Side-chain edits in a nanobody against an MmcQ/YjbR family protein

The target was an MmcQ/YjbR family DNA-binding protein from Chitinophagaceae, possibly a single domain of it.

Target sequence: MVTAENAKAIALSLPETGEQRHFNRTAFTVKKKIFATLSFEDKTLNLKFTPEAQFIFCPPGSDIIFAIPNGWGRQGWTTINLDKASKKLVMDALKEAYRIRVAK

Starting nanobody, numbered sequentially along the chain: EVQLLESGGGEVQPGGSLRLSCAASGFTFSFEAMSWYRQAPGKQREWVSHILGSGVTIYAESVKGRFTISRDNAKNTLYLQMSSLRAEDTAVYYCARRYVPPSSKGEVWGQGTLVTVKP

Modelled complex:
């Protein structure tokens, strides 16, 4: 289990990241582009993955880390349920979404 | 050609332990995501555990705290340490490679190894 505050601290520890309000979520940015969003209310972390990274991170049947069940999910957006995730998983996933966003 | 060969299954009493092994060949094992699945008689195959190339592990709720997935990259071998075994753990256990191909082989599966937990 990872608290929403701990997930926020991890996201902001990455170089040159910022945060901004995004509707009812906190969005994390690098180079002015969103790579992850966080809901304190839902205790969910949404991550912008490539479809390839999503396939690798998300075993079928997981309720811990999974593709968002819509068109955003098919484009790589992926949810972590913070109540069920380990800190190591949250760190690994945030680093991957960050890496994807800073790559060309 | 990719090959996965499971071993270490057998009969065990409730509360007992087994360690399953999966010998891998035909690919660069050390950074690949790997999984264990199981299939009980008359049931659909279900996910058990997952390990990322980074070493991060994820478990299905039914096995969390009882099973440990690990890998030995020098031996190209995936492991599943099972403890506190219960009758509902009886199944054929499969290892699988989660591979993102340009065109084919999204997952490659082993032949399976039978684990029987006696009542």
């Amino acid at each position: 289990m990872v608290t929403a505050e701990n997930a926020k601290a991890i996201a902001l520890s990455l170089p040159e990241t910022g945060e901004q309000r995004h509707f009812n979520r906190t969005a994390f940015t690098v180079k002015k582009k969103i790579f992850a969003t966080l809901s304190f209310e839902d205790k969910t972390l949404n991550l912008k993955f490539t479809p390839e990274a999503q396939f690798i991170f998300c075993p079928p049947g997981s309720d811990i880390i999974f593709a968002i069940p819509n068109g955003w999910g098919r484009q790589g957006w992926t949810t972590i349920n913070l109540d069920k995730a380990s800190k190591k998983l949250v760190m690994d996933a945030l680093k991957e979404a960050y890496r994807i966003r800073v790559a060309k | 050609e990719v090959q996965l060969l499971e071993s270490g299954g057998g009969e065990v009493q409730p509360g007992g332990s087994l360690r399953l092994s999966c010998a891998a060949s035909g690919f660069t094992f050390s950074f690949e995501a790997m999984s264990w699945y199981r299939q009980a008689p008359g049931k659909q195959r279900e996910w058990v555990s997952h390990i990322l190339g980074s070493g991060v592990t994820i478990y299905a709720e039914s096995v969390k705290g009882r099973f440990t997935i690990s890998r030995d990259n020098a031996k190209n071998t995936l492991y599943l340490q099972m403890s506190s075994l219960r009758a509902e753990d009886t199944a054929v256990y499969y290892c699988a490679r989660r591979y993102v191909p340009p065109s084919s082989k999204g997952e490659v599966w082993g032949q399976g190894t039978l684990v029987t937990v006696k009542p």

All structures and all shifts in binding described here came from computation, and none was measured.

The first candidate carried Arg98Leu, in CDR3 of the nanobody. In the starting design, which served as the baseline, Arg98 hydrogen-bonded to the target backbone at Phe55 and Cys58 and also lay against Phe55. The modelled interface deteriorated sharply, and the nanobody could no longer be placed on the target with confidence. Leucine offers a nonpolar surface but has no side-chain donors for backbone carbonyls, so the loss of those hydrogen bonds was the likely cause.

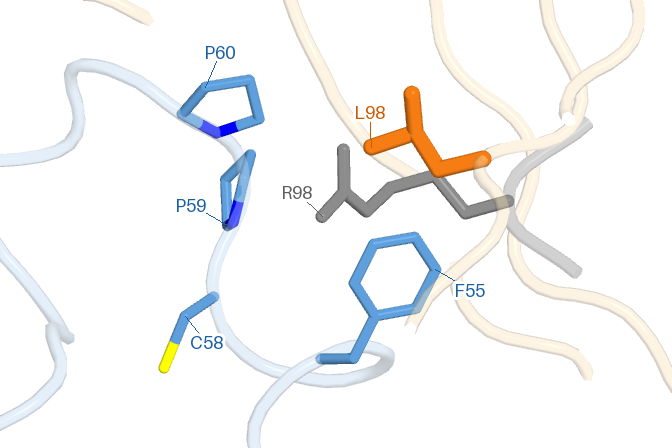
Arg98Leu beside target Phe55, Cys58, Pro59 and Pro60, with the old side chain in gray, the new one in orange and the target residues in blue. The close-ups each come from a single predicted structure, whose polar contacts are dashed; the text goes by what most predictions agree on, which may be fewer bonds.

Ile58Ala shortened a CDR2 side chain that rested on target Ile64 and Leu89. This candidate underperformed the baseline in silico by a wide margin and gave no reliable docked arrangement. Those aliphatic residues had formed a small hydrophobic cluster, and the lone methyl group of alanine probably could not reach far enough to complete it.

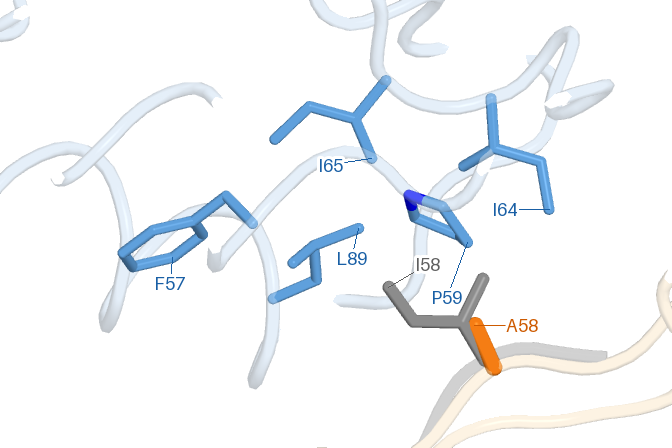
Ile58Ala with target Phe57, Pro59, Ile64, Ile65 and Leu89.

In CDR1, Ala33Ile enlarged a residue that only grazed target Ile56. A large deterioration of the modelled interface followed, leaving the geometry of the complex uncertain. A light contact need not mean there is room to spare, and the branched side chain may have crowded Ile56 and held the two surfaces apart.

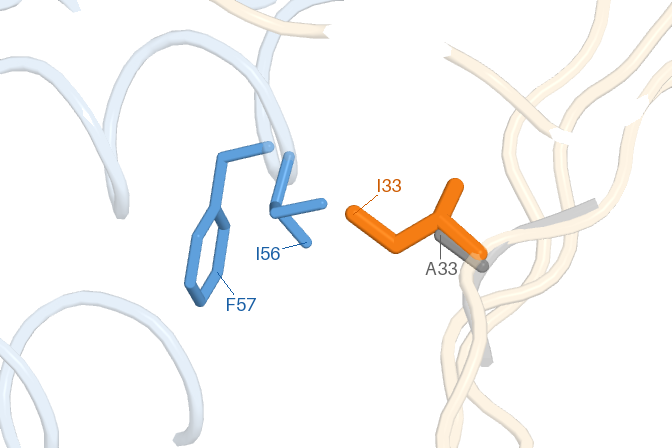
Ala33Ile next to target Ile56 and Phe57.

Arg98Met returned to the arginine that bonded to the backbone of target Phe55 and Cys58, this time substituting a long, flexible, uncharged side chain. The candidate greatly underperformed in silico, with no trustworthy binding mode. Methionine resembles the stalk of arginine more closely than leucine does, but it too lacks the guanidinium group. Together the two edits suggested that the polar tip was what mattered.

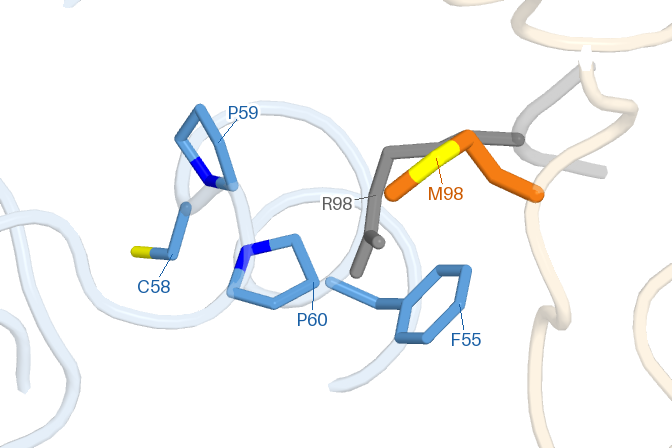
Arg98Met with target Phe55, Cys58, Pro59 and Pro60.

Ala33Ser added just a hydroxyl group to the alanine at the edge of target Ile56. The modelled interface deteriorated severely, and no dependable complex emerged. Bulk alone was a weak explanation for so small an edit, but burying a hydroxyl beside a hydrophobic residue costs hydration that may go unrepaid. Taken with the isoleucine result, this implied a position suited to something both small and nonpolar.

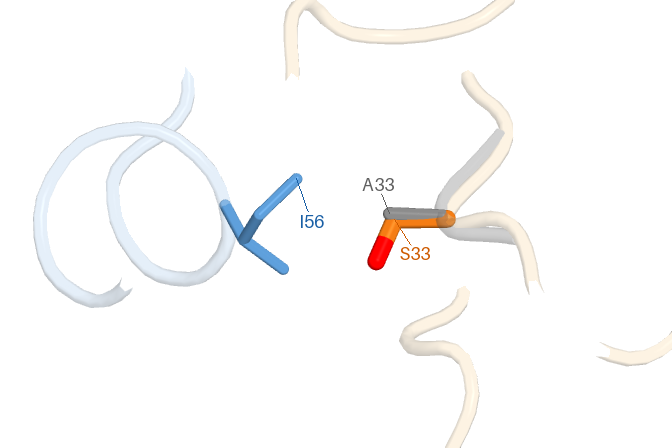
Ala33Ser beside target Ile56.

The next candidate had Val56Tyr in CDR2, where the valine nestled against Lys88, Leu89 and Asp92 on a target helix. In silico it underperformed heavily, and its placement on the target was unresolved. Valine is compact enough to sit closely against adjacent helical turns, whereas the much longer tyrosine probably did not fit the same space.

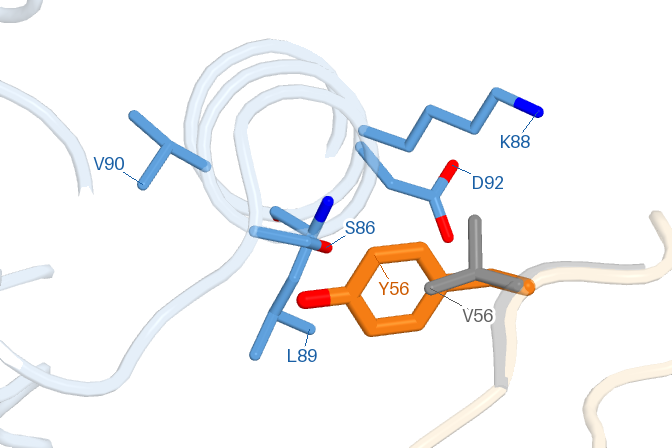
Val56Tyr with target Ser86, Lys88, Leu89, Val90 and Asp92.

Ser104Gly removed the side chain of a CDR3 residue that had no persistent contact with the target. The modelled interface improved, and this candidate became the baseline. Gly104 made no lasting contact either, so the contacts did not explain the gain. Glycine can adopt backbone angles that are unfavorable for other residues, which may have eased the loop into a suitable shape.

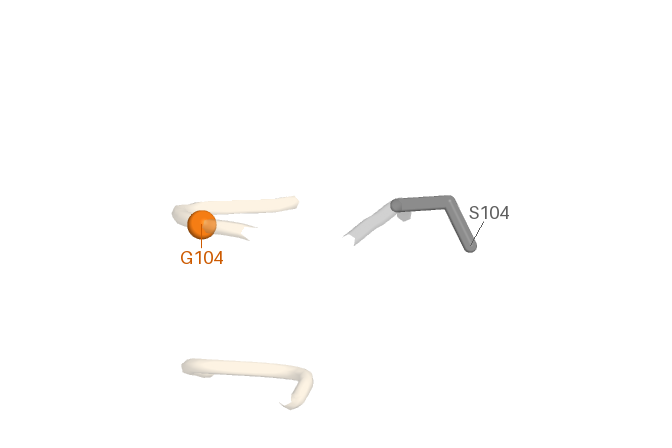
Ser104Gly, with no target residue close enough to be drawn.

On that background, Gly106Met added a side chain at a CDR3 position that brushed target Phe55. The candidate outperformed the baseline in silico, and the edit was kept alongside Ser104Gly. Met106 still only skimmed Phe55, so there was no clear new packing to credit. An effect on the conformation of CDR3 was possible, although the contacts did not establish one.

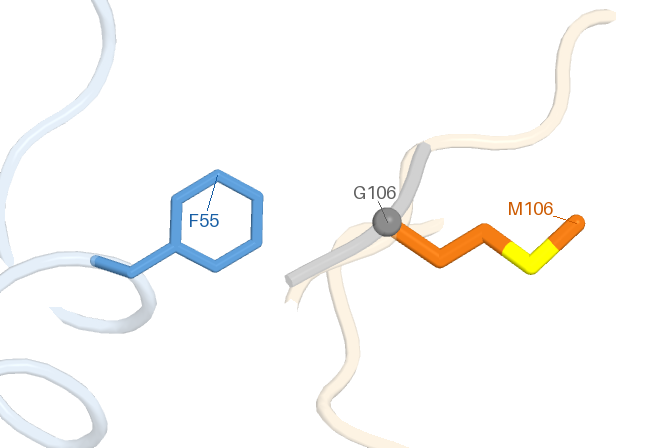
Gly106Met near target Phe55.

Ile58Arg put a long, charged residue in place of the isoleucine that lay against target Ile64 and Leu89. The result was a steep deterioration of the modelled interface, with no convincing orientation for the nanobody. Arginine has the reach that alanine lacked, but its charge is costly to bury among hydrocarbon side chains. Both results were consistent with a need for nonpolar bulk here.

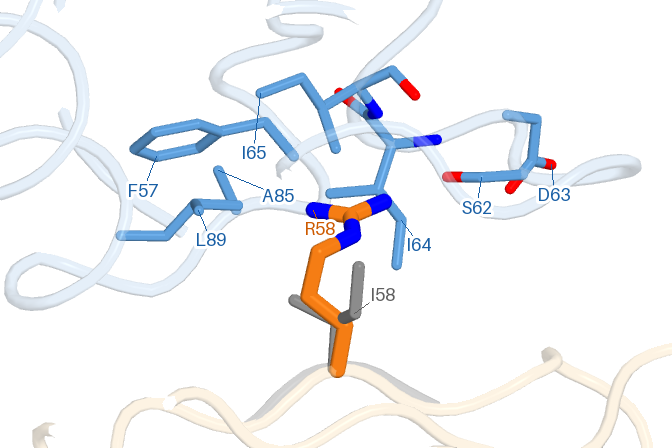
Ile58Arg among target residues including Phe57, Asp63, Ile64 and Leu89.

His50Glu altered a CDR2 residue that hydrogen-bonded to the backbone of target Ile56 and leaned on target Pro59. This candidate underperformed badly in silico and could not be docked with any certainty. Histidine can donate a hydrogen bond to a carbonyl while presenting a flat ring to proline. Charged glutamate can do neither, and it probably met the carbonyl with repulsion instead.

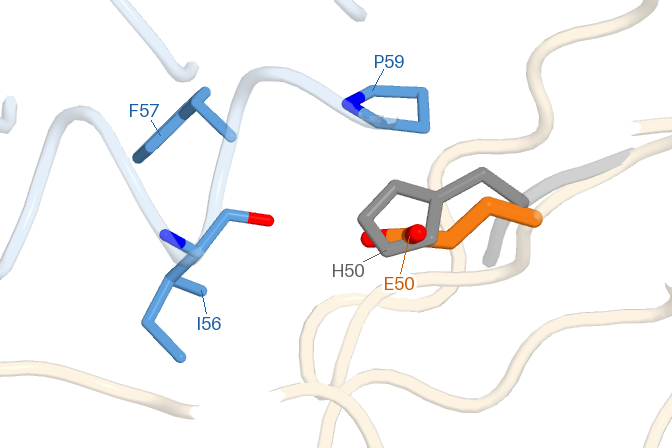
His50Glu with target Ile56, Phe57 and Pro59.

Val100Leu lengthened a CDR3 side chain that, in the current baseline, touched Glu52 and Ile56 on a target helix. The modelled interface deteriorated, though less drastically than with His50Glu, and valine was retained. Leu100 kept both contacts and also reached target Phe55, while nanobody Lys64 gained a hydrogen bond to the backbone of target Lys84. These additions did not account for the decline. Leucine may have fitted the helix less comfortably, since touching more residues does not guarantee a better fit.

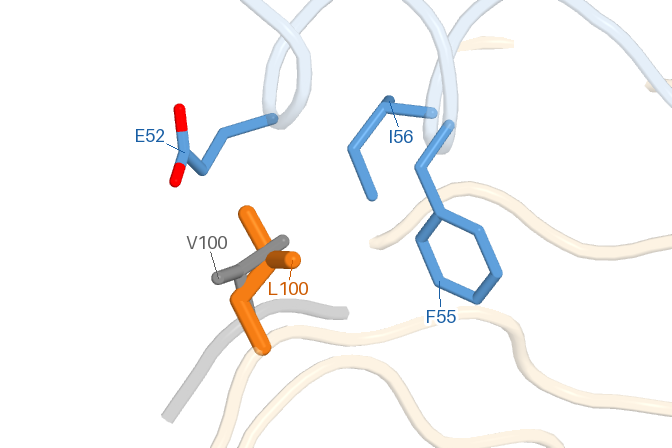
Val100Leu against target Glu52, Phe55 and Ile56.

Phe29Val reduced the size of a CDR1 residue with no sustained target contact. The candidate outperformed the baseline in silico and replaced it. Val29 likewise formed no regular contact, but nanobody Ala33 now sat firmly against target Ile56, and nanobody Arg98 reached target Pro60. A phenylalanine at this position commonly tucks into the nanobody beneath CDR1, so a smaller residue may have let the loops settle differently.

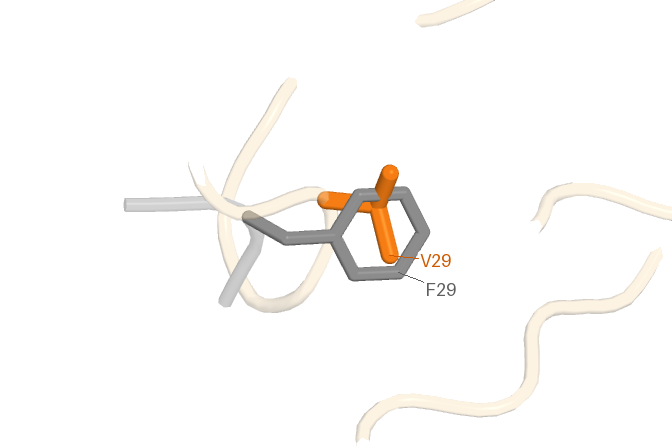
Phe29Val, with no target residue within drawing range.

Ser54Thr added a methyl group to the CDR2 serine that hydrogen-bonded to target Asp92. The modelled interface was essentially unchanged, and the baseline kept its serine. Thr54 preserved the bond and added some packing against Asp92, while nanobody Arg98 recovered a bond to the backbone of target Cys58 that this baseline lacked. The hydroxyl shared by serine and threonine probably did the important work, as the extra contacts brought no clear advantage.

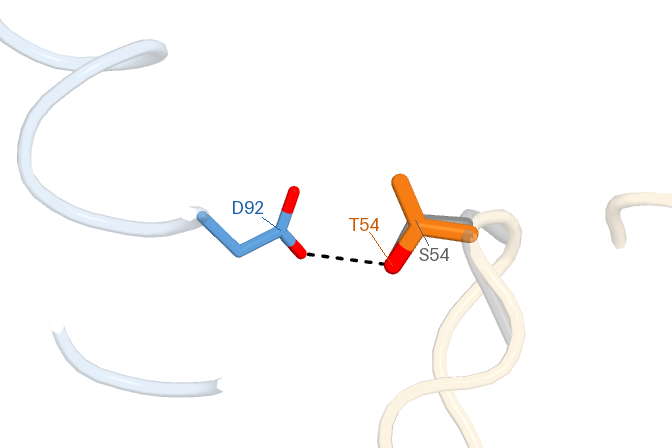
Ser54Thr beside target Asp92.

Arg98Leu was then tried on the baseline containing Phe29Val+Ser104Gly+Gly106Met. Here the arginine bonded to the backbone of target Phe55 and lay against Phe55 and Pro60. The candidate underperformed by a large margin in silico, again without a credible complex. The accumulated edits had apparently not relieved the dependence on hydrogen bonding between this side chain and the target backbone.

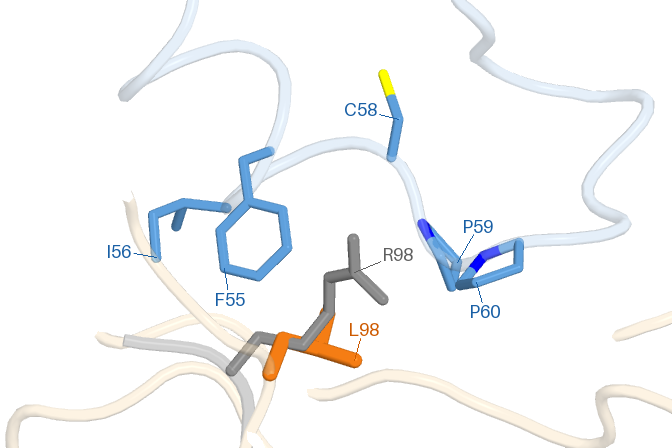
Arg98Leu with target Phe55, Ile56, Cys58, Pro59 and Pro60.

Ile58Ala was also repeated on this baseline, in which the isoleucine contacted target Pro59 and Leu89. The modelled interface deteriorated greatly, and the position of the nanobody was left in doubt. Although the partners of Ile58 had shifted somewhat, Leu89 was common to both backgrounds, and covering that hydrophobic patch still seemed to require more than a methyl group.

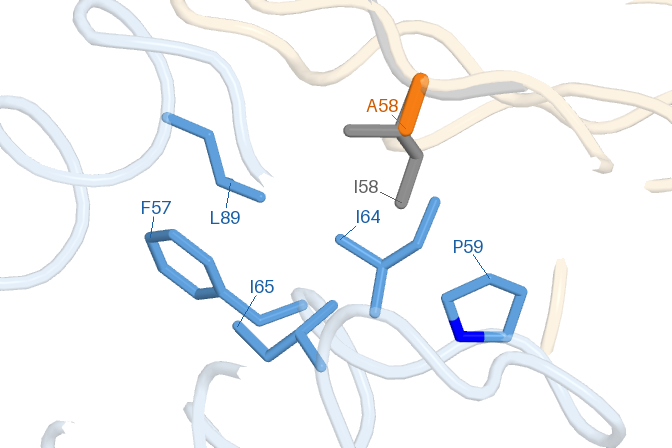
Ile58Ala amid target Phe57, Pro59, Ile64, Ile65 and Leu89.

Met34Arg introduced a charge at a CDR1 position with no stable contact to the target. The modelled interface improved, and the edit was carried forward. Arg34 did not engage the target itself, but nanobody Phe31 gained packing against target Ala53 and Ile56. Nanobody Ile58 exchanged target Pro59 for Ile64, and Arg98 lost its contact with target Pro60. The benefit was probably indirect, perhaps through a shift in CDR1 that brought the Phe31 ring onto the target helix.

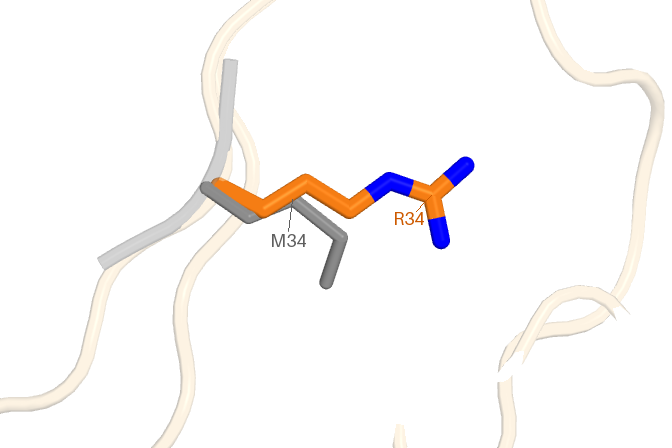
Met34Arg, with no target residue near enough to appear.

Ser54Ala removed the hydroxyl from the CDR2 serine that bonded to target Asp92. In silico, this candidate underperformed the baseline severely and was set aside. Ala54 made only glancing contact with Asp92, and the hydrogen bond was gone. Since threonine had been tolerated and alanine was not, a hydroxyl donor for the carboxylate appeared to be the essential feature.

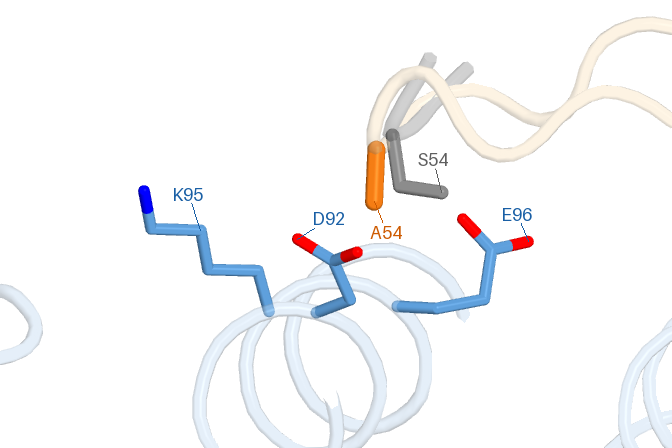
Ser54Ala with target Asp92, Lys95 and Glu96.

The best design overall was Phe29Val+Met34Arg+Ser104Gly+Gly106Met. It far outperformed the starting nanobody in silico, and its interface was predicted with confidence.

Its sequence: EVQLLESGGGEVQPGGSLRLSCAASGFTVSFEARSWYRQAPGKQREWVSHILGSGVTIYAESVKGRFTISRDNAKNTLYLQMSSLRAEDTAVYYCARRYVPPSGKMEVWGQGTLVTVKP

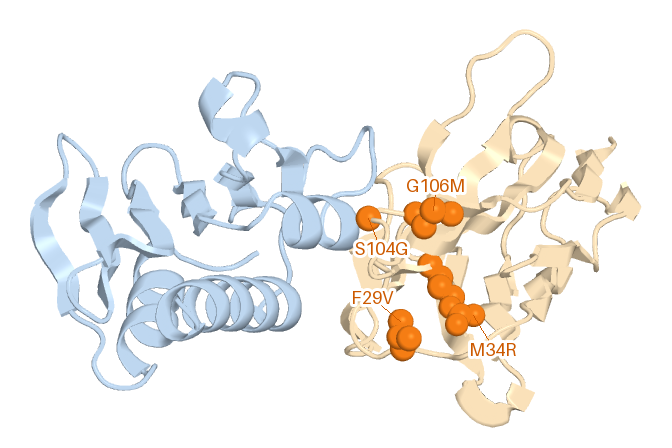
The whole final complex, with the target in pale blue, the nanobody in pale orange and the side chains that differ from the start as orange spheres.

The predictions favored a binder that covered a largely hydrophobic surface, made of two target helices and the loop around Pro59, and secured it with well-placed hydrogen bond donors. On the nanobody, those donors were Arg98 for the backbone of target Phe55 and Cys58, His50 for the backbone of target Ile56, and serine or threonine at position 54 for target Asp92.

The favored packing residues were closely matched in size to their sites: nanobody Ile58 against target Ile64 and Leu89, a compact Val56 against target Lys88, Leu89 and Asp92, a small Ala33 against target Ile56, and Val100 against target Glu52 and Ile56. In the best design, nanobody Phe31, Leu52 and Lys105 added further cover on the helix bearing Ile56, while framework Tyr37 and Trp47 met the adjoining target loop, although none of these positions was tested by an edit.

The predictions argued against removing the donors, shrinking or charging nanobody Ile58, making Ala33 larger or polar, and placing bulkier residues at nanobody positions 56 and 100. They favored keeping that contact core intact and combining it with Val29, Arg34, Gly104 and Met106, nanobody residues that touched the target little or not at all and probably acted through the shapes of CDR1 and CDR3.